Side-chain requirements of a nanobody against translation initiation factor IF-3

A surface that mixes nonpolar side chains with charged ones poses a chemical problem: a binder must cover the former without stripping the latter of water and leaving them unpaired. The site studied here, on translation initiation factor IF-3 from a Verrucomicrobiota bacterium, spreads such a mixture across strands, helices and loops. All structures and binding outcomes below are computed predictions rather than measurements.

Target sequence: MKARVNLQIRAPEVRLVSENGKDLGLFSREQALEMVRRRGEDLVEIGPEAVPPVCQMIDYGKYRYRLQEARKGRSAT

Starting nanobody: QVQLQESGGGLVQPGGSLRLSCAASGSSIRINNVGWYRQAPGKQREPVAISPAFSSIFYAEPVKGRFTISRDNAQNKVYLQMNSLKPEDTAVYYCWLFSIVLLRGSWGQGTQVTVSS

Predicted complex (target, then binder):
Amino acid sequence: MKARVNLQIRAPEVRLVSENGKDLGLFSREQALEMVRRRGEDLVEIGPEAVPPVCQMIDYGKYRYRLQEARKGRSAT
Amino acid sequence: QVQLQESGGGLVQPGGSLRLSCAASGSSIRINNVGWYRQAPGKQREPVAISPAFSSIFYAEPVKGRFTISRDNAQNKVYLQMNSLKPEDTAVYYCWLFSIVLLRGSWGQGTQVTVSS
């Protein structure tokens, strides 16, 4: 099933996980959306079946770069 | 397309240990987020441990210091070492894989863990 992103997330409260995987705790939907907006990131509902749902802040630019390095490359020095 | 198969659940006494395993096929775990969720009877499914592809591991507060998630990228497996088990840990444990590229999650069938005297 495709995950909800940004405004598609409708739960009034979410458990927010940082880009680095750190549990930041509980935030309102509005607070979480503001945090990603300020950082130029996206909010992805990675755990929709949890209560509250688990959402991760993701920088797709950095993610894609890291993915390309992992698939093609040798590790960063 | 992605298939996840858990094993290692069972009955154990309080204070005991179990190691759950999850064999993944159809996608590499190396570039994906993986983790473990659990669901106790009458409760909602909740995250236990999440290992993002390129980031630090998250643990739910009730399991910190007792549970350890790990990966074997070469064998495409995910593990959950559960120590100091408590009756409150009784649940069905689900292996989980999430593709950021596809924005899709996949679940295993679940393995029962029962902690009882």
């Amino acid at each position: 099933m495709k995950a909800r992103v940004n405004l598609q997330i409708r739960a009034p409260e979410v458990r927010l996980v940082s880009e680095n995987g750190k549990d930041l705790g509980l935030f309102s939907r509005e607070q979480a959306l503001e945090m990603v907006r300020r950082r130029g990131e996206d909010l992805v509902e990675i755990g929709p079946e949890a209560v509250p749902p688990v959402c991760q802040m993701i920088d797709y630019g950095k993610y894609r770069y890291r993915l390309q390095e992992a698939r093609k490359g040798r590790s960063a020095t | 397309q992605v298939q996840l198969q858990e094993s290692g659940g069972g009955l154990v006494q309080p204070g005991g240990s179990l190691r759950l395993s999850c064999a993944a096929s159809g996608s590499s775990i190396r570039i994906n987020n993986v983790g473990w969720y659990r669901q106790a009877p009458g409760k909602q499914r909740e995250p236990v441990a999440i290992s993002p592809a390129f980031s630090s591991i998250f643990y739910a507060e009730p399991v910190k210091g007792r549970f350890t998630i790990s990966r074997d990228n070469a064998q495409n497996k995910v593990y959950l070492q559960m120590n100091s088990l408590k009756p409150e840990d009784t649940a069905v444990y689900y292996c989980w894989l999430f593709s950021i590229v596809l924005l899709r999650g996949s679940w295993g069938q679940g393995t029962q863990v029962t902690v009882s005297s």

Numbering is sequential along each chain and follows no antibody scheme. Residues belong to the nanobody unless assigned to the target. Each design is built on the reference, the best sequence so far, which changes only where stated.

1. F58Y replaces a CDR2 phenylalanine that rests against target D23. Against the reference, the variant loses on predicted affinity. It has no reliable pose, so it can only be inferred that the added hydroxyl is poorly accommodated.

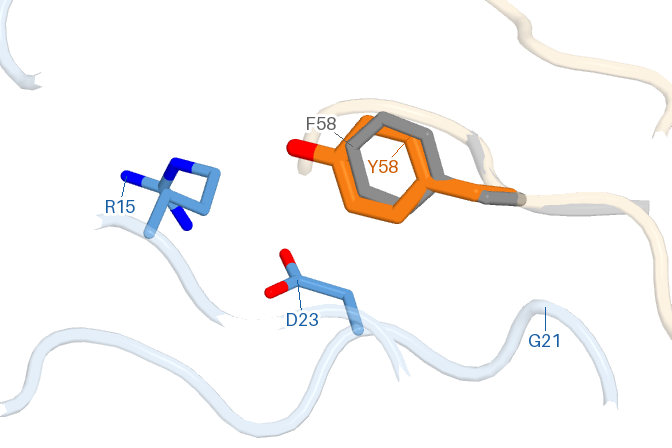
F58Y laid onto the earlier pose, with the old side chain gray, the new one orange and target R15, G21 and D23 blue. The close-ups each come from a single predicted structure, whose polar contacts are dashed; some don't hold up in repeat predictions, and the text doesn't count them.

2. F58Y/W96G/V101I alters residues touching target D23, I46 and Y63, respectively. Modelled binding is diminished. No dependable pose emerges, and since F58Y is unfavorable alone, the effects of the two CDR3 replacements remain unknown.

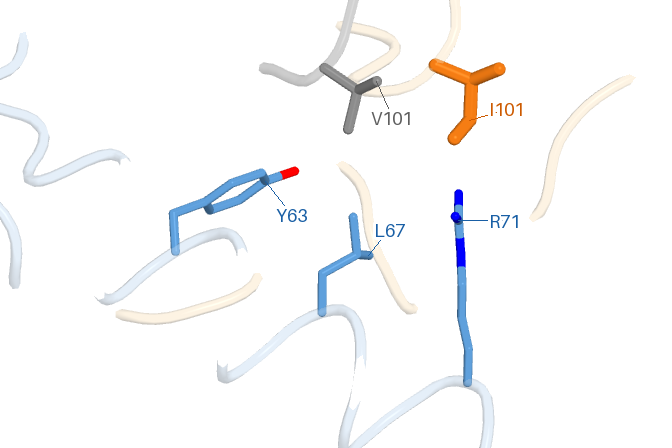
V101I laid onto the earlier pose, near target Y63, L67 and R71.

3. F54V/I100M changes a CDR2 ring lying on target Y63, R66, L67 and A70, and a CDR3 residue touching target I58, Y60 and Y63. The predicted advantage goes to the variant, which becomes the reference. The pose shifts: V54 stays on the helix, M100 meets target M1 and A3, and N33 gains a hydrogen bond to the backbone of target I46. Either the smaller valine or the flexible methionine could permit this reseating.

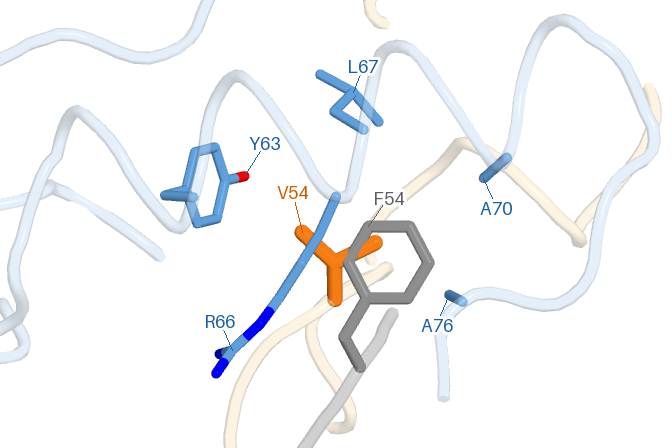
F54V beside target Y63, R66, L67 and A70.

4. R30N shortens a CDR1 residue that hydrogen-bonds to the backbone of target A70. The variant loses on computed affinity. N30 makes no lasting contact, probably because asparagine cannot reach the helix.

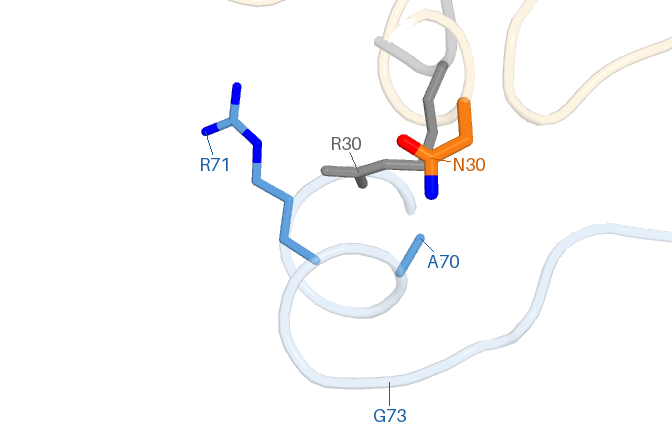
R30N with target A70, R71 and G73.

5. F98Y adds a hydroxyl to a CDR3 ring lying against target P48. Predicted binding is greatly enhanced, and the replacement is carried forward. Y98 keeps that contact, while N33 hydrogen-bonds to target Y63 and M100 gains packing there and a backbone bond to target A3. The benefit may therefore be indirect, arising from better seating of other residues.

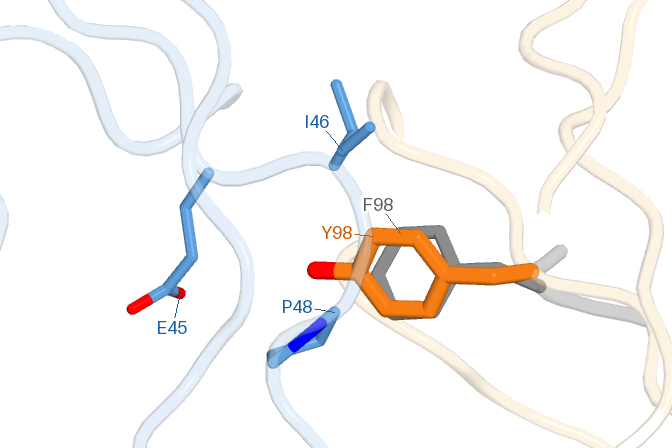
F98Y with target E45, I46 and P48.

6. I31F enlarges a CDR1 residue set among target L67, A70 and R71. The modelled advantage lies heavily with the reference. The variant cannot be placed reliably, perhaps because a rigid ring is too bulky for this helix face.

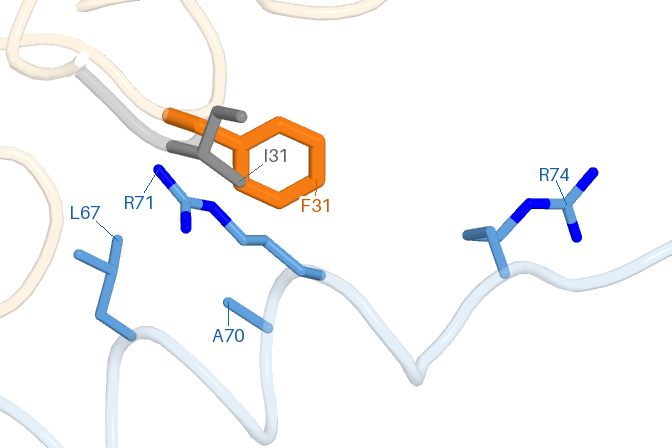
I31F beside target L67, A70, R71 and R74.

7. S28N/I50N/G105L changes a CDR1 serine with no stable contact, a CDR2 isoleucine on target I46 and V54, and a CDR3 glycine grazing target E49. The variant loses badly on predicted affinity. No pose is well defined; a polar amide on the nonpolar strand patch is a plausible cause, though it is not isolated.

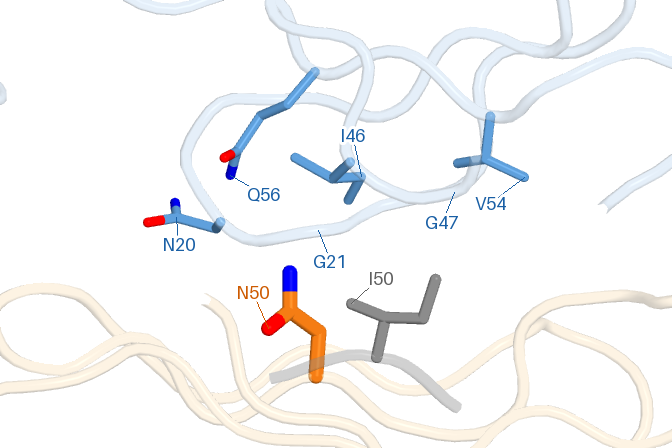
I50N with target I46, G47, V54 and Q56.

8. N33F replaces a CDR1 amide that hydrogen-bonds to target Y63 and the backbone of target I46. Computed binding is enhanced, and this design becomes the reference. F33 lies against target A3 and I46, and the P52 backbone now bonds to target Y63, although W96 and M100 lose hydrogen bonds. Burying nonpolar surface apparently outweighs these losses.

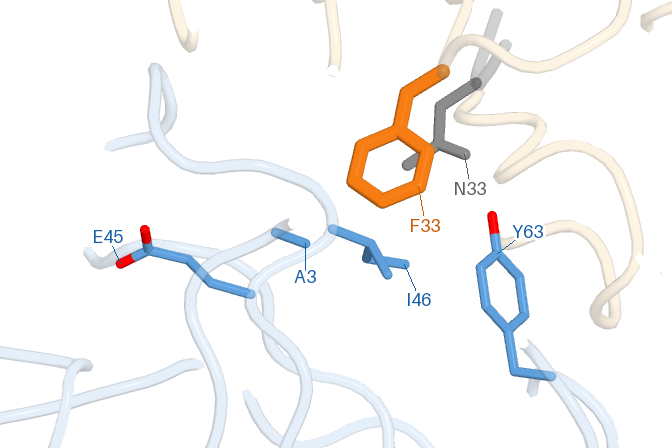
N33F among target A3, E45, I46 and Y63.

9. F58N/Y98E replaces two rings, the first now covering target R15, V17, D23 and V54, the second target P48. The prediction strongly favors the reference. No convincing pose remains, plausibly because smaller polar groups cannot supply the broad packing of either ring.

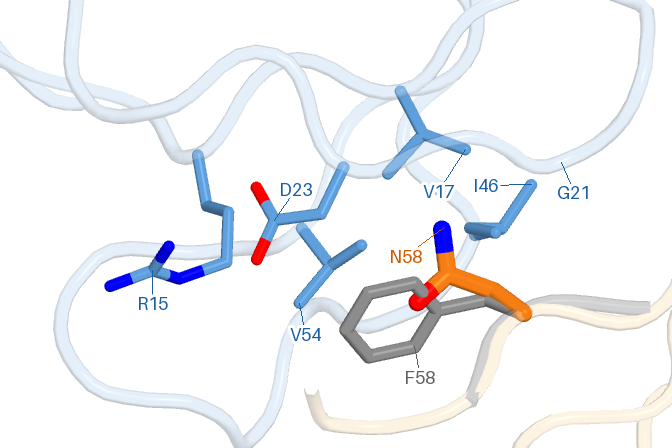
F58N laid onto the earlier pose, near target R15, V17, D23 and V54.

10. A53V/V54I/F58L alters three CDR2 residues: A53 brushes target Y63 and L67, V54 presses on these and target R66, and F58 covers the patch around target V17. The variant loses heavily on expected affinity. Its placement is uncertain; since every replacement is nonpolar, shape seems to matter at one or more of these positions.

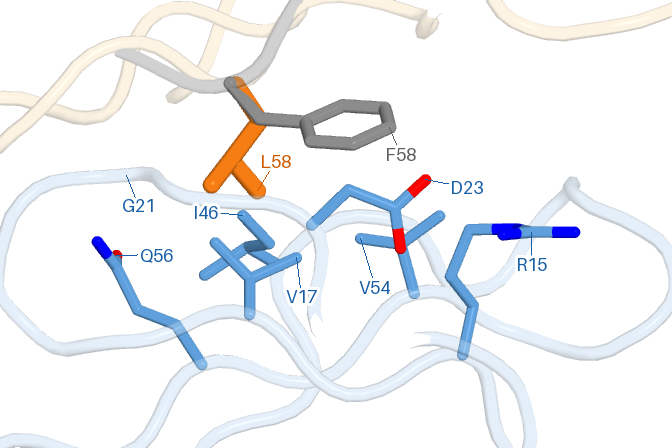
F58L laid onto the earlier pose, near target R15, V17, D23 and V54.

11. V54L/S55L/S56D changes consecutive CDR2 residues: V54 sits on the helix, S55 bonds to target Q56 and touches target I58 and Y63, and S56 bonds to target Q56 and the backbone of target E19. Predicted binding is sharply diminished. L54 moves toward target V44, L55 meets target Y60, Y63, R64 and L67, and D56 holds no partner. The leucines may displace the loop, and target E19 may repel the aspartate.

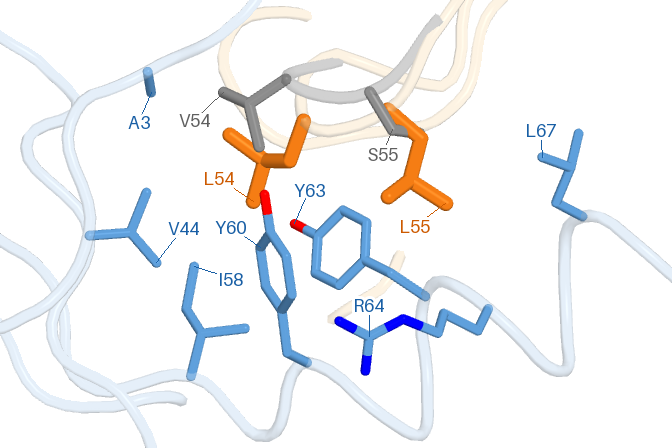
V54L and S55L, with the old binder laid onto the new pose, near target V44, Y60, Y63 and L67.

12. R30Q/S56A/L103M replaces an arginine now only skimming target A70 and R71, the serine bonded to target E19 and Q56, and a CDR3 leucine on target K2. The computed advantage goes to the variant, which becomes the reference. Q30 hydrogen-bonds to target R74 and the backbone of target A70. A56 loses the bond to target E19 but keeps its backbone bond to target Q56, while M103 stays on target K2, whose backbone Y98 now engages. Neutral glutamine may suit the basic helix better than arginine, although the credit cannot be apportioned.

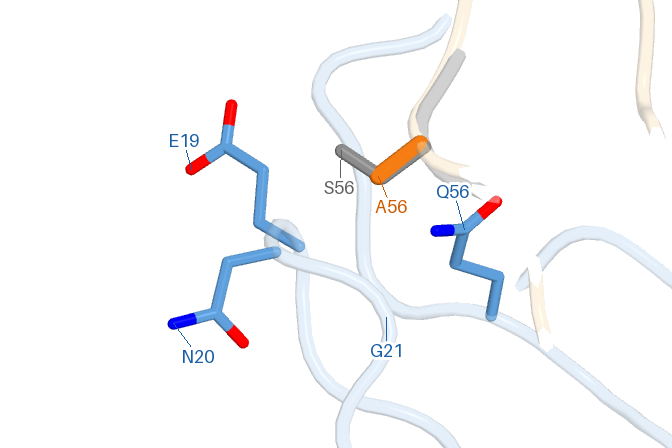
S56A with target E19, N20, G21 and Q56.

13. F58E/Y98D puts acids in place of the rings resting on the target V17 patch and target P48. The variant loses by a wide margin on predicted affinity. It adopts no trustworthy pose, probably because lost packing is compounded by the cost of desolvating carboxylates.

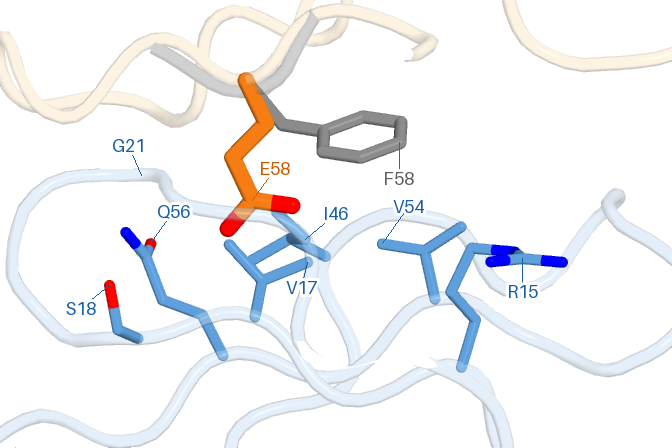
F58E laid onto the earlier pose, near target R15, V17 and V54.

14. I50M/S55L changes the isoleucine on target I46 and V54 and the serine bonded to target Q56. Modelled binding is greatly diminished. Both positions keep their packing partners and M50 adds target G47, but L55 cannot replace the serine's hydrogen bond, and P52 loses its bond to target Y63. Together with design 11, this casts suspicion on S55L without isolating it.

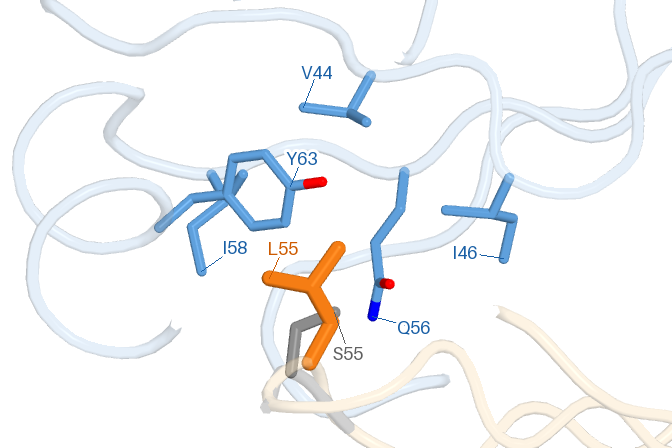
S55L among target V44, Q56, I58 and Y63.

15. F58K places lysine where the ring covers target R15, V17, D23 and V54. The reference holds a large predicted advantage. The variant has no settled pose; any attraction to target D23 presumably fails to offset lost ring packing and a positive charge near target R15.

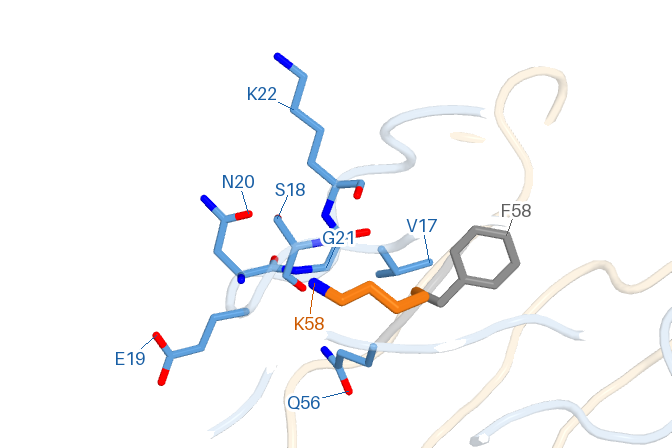
F58K laid onto the earlier pose, near target V17, E19, N20 and Q56.

16. I50D puts an acid at the CDR2 position facing target I46 and V54. The variant loses severely on computed affinity. No reliable complex results, most likely because these hydrocarbon side chains offer a buried charge no compensation.

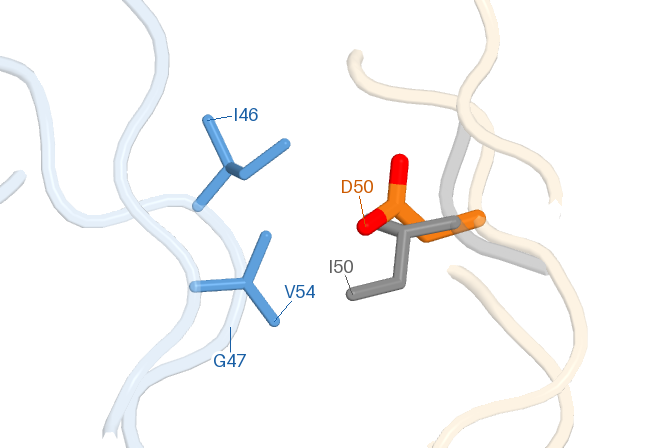
I50D laid onto the earlier pose, near target I46, G47 and V54.

17. I31Y/G105Y replaces the isoleucine now touching target M1, L67 and R71 and the glycine at the edge of target E49. Expected binding is much diminished. The pose is unresolved; crowding at position 31 would agree with design 6, but the loss of glycine may also contribute.

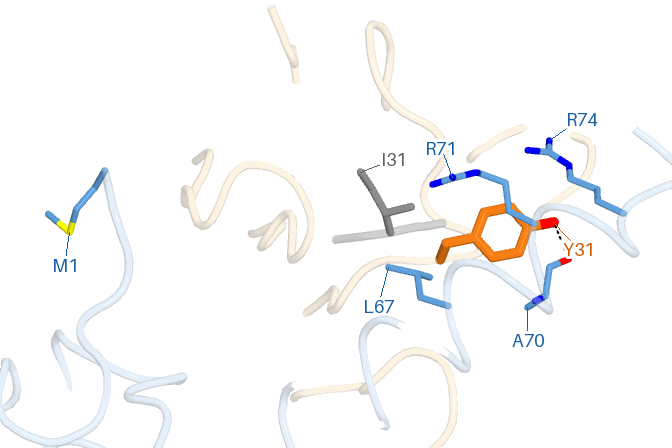
I31Y beside target M1, L67, A70 and R71.

The best sequence overall is design 12, which carries R30Q/N33F/F54V/S56A/F98Y/I100M/L103M. It is predicted to bind far better than the starting nanobody, and its interface is modelled with confidence.

Final nanobody: QVQLQESGGGLVQPGGSLRLSCAASGSSIQINFVGWYRQAPGKQREPVAISPAVSAIFYAEPVKGRFTISRDNAQNKVYLQMNSLKPEDTAVYYCWLYSMVLMRGSWGQGTQVTVSS

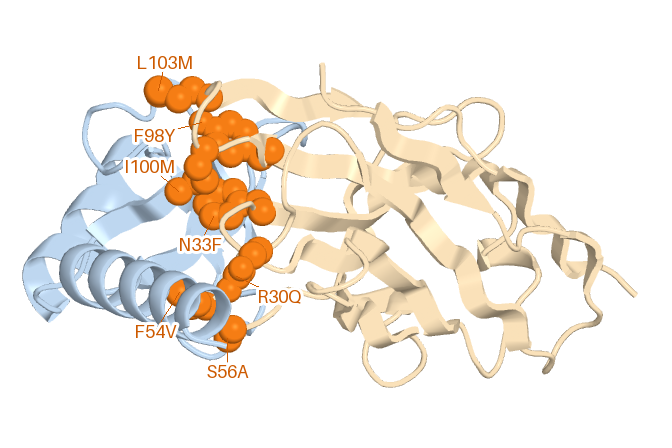
The final complex, with the target pale blue, the binder pale orange and side chains that differ from the start as orange spheres.

The predictions favor closely fitted nonpolar cover for the target's strands: F33 and I50 over target I46, and F58 over target V17 and V54. Along the helix they favor compact branched residues, I31 and V54, with a neutral Q30 long enough to hydrogen-bond near its basic end. Small residues at 55 and 56 preserve hydrogen bonds to target Q56, through the serine hydroxyl and the alanine backbone. In CDR3, tyrosine is strongly preferred to phenylalanine at 98, beside target P48, while M100 and M103 cover the target's N-terminus.

The predictions disfavor charge at 50 or 58, even an added hydroxyl at 58, a ring at 31 and a short amide at 30. Leucine at 55 and bulk at 105 also warrant caution, although that evidence comes only from combined replacements.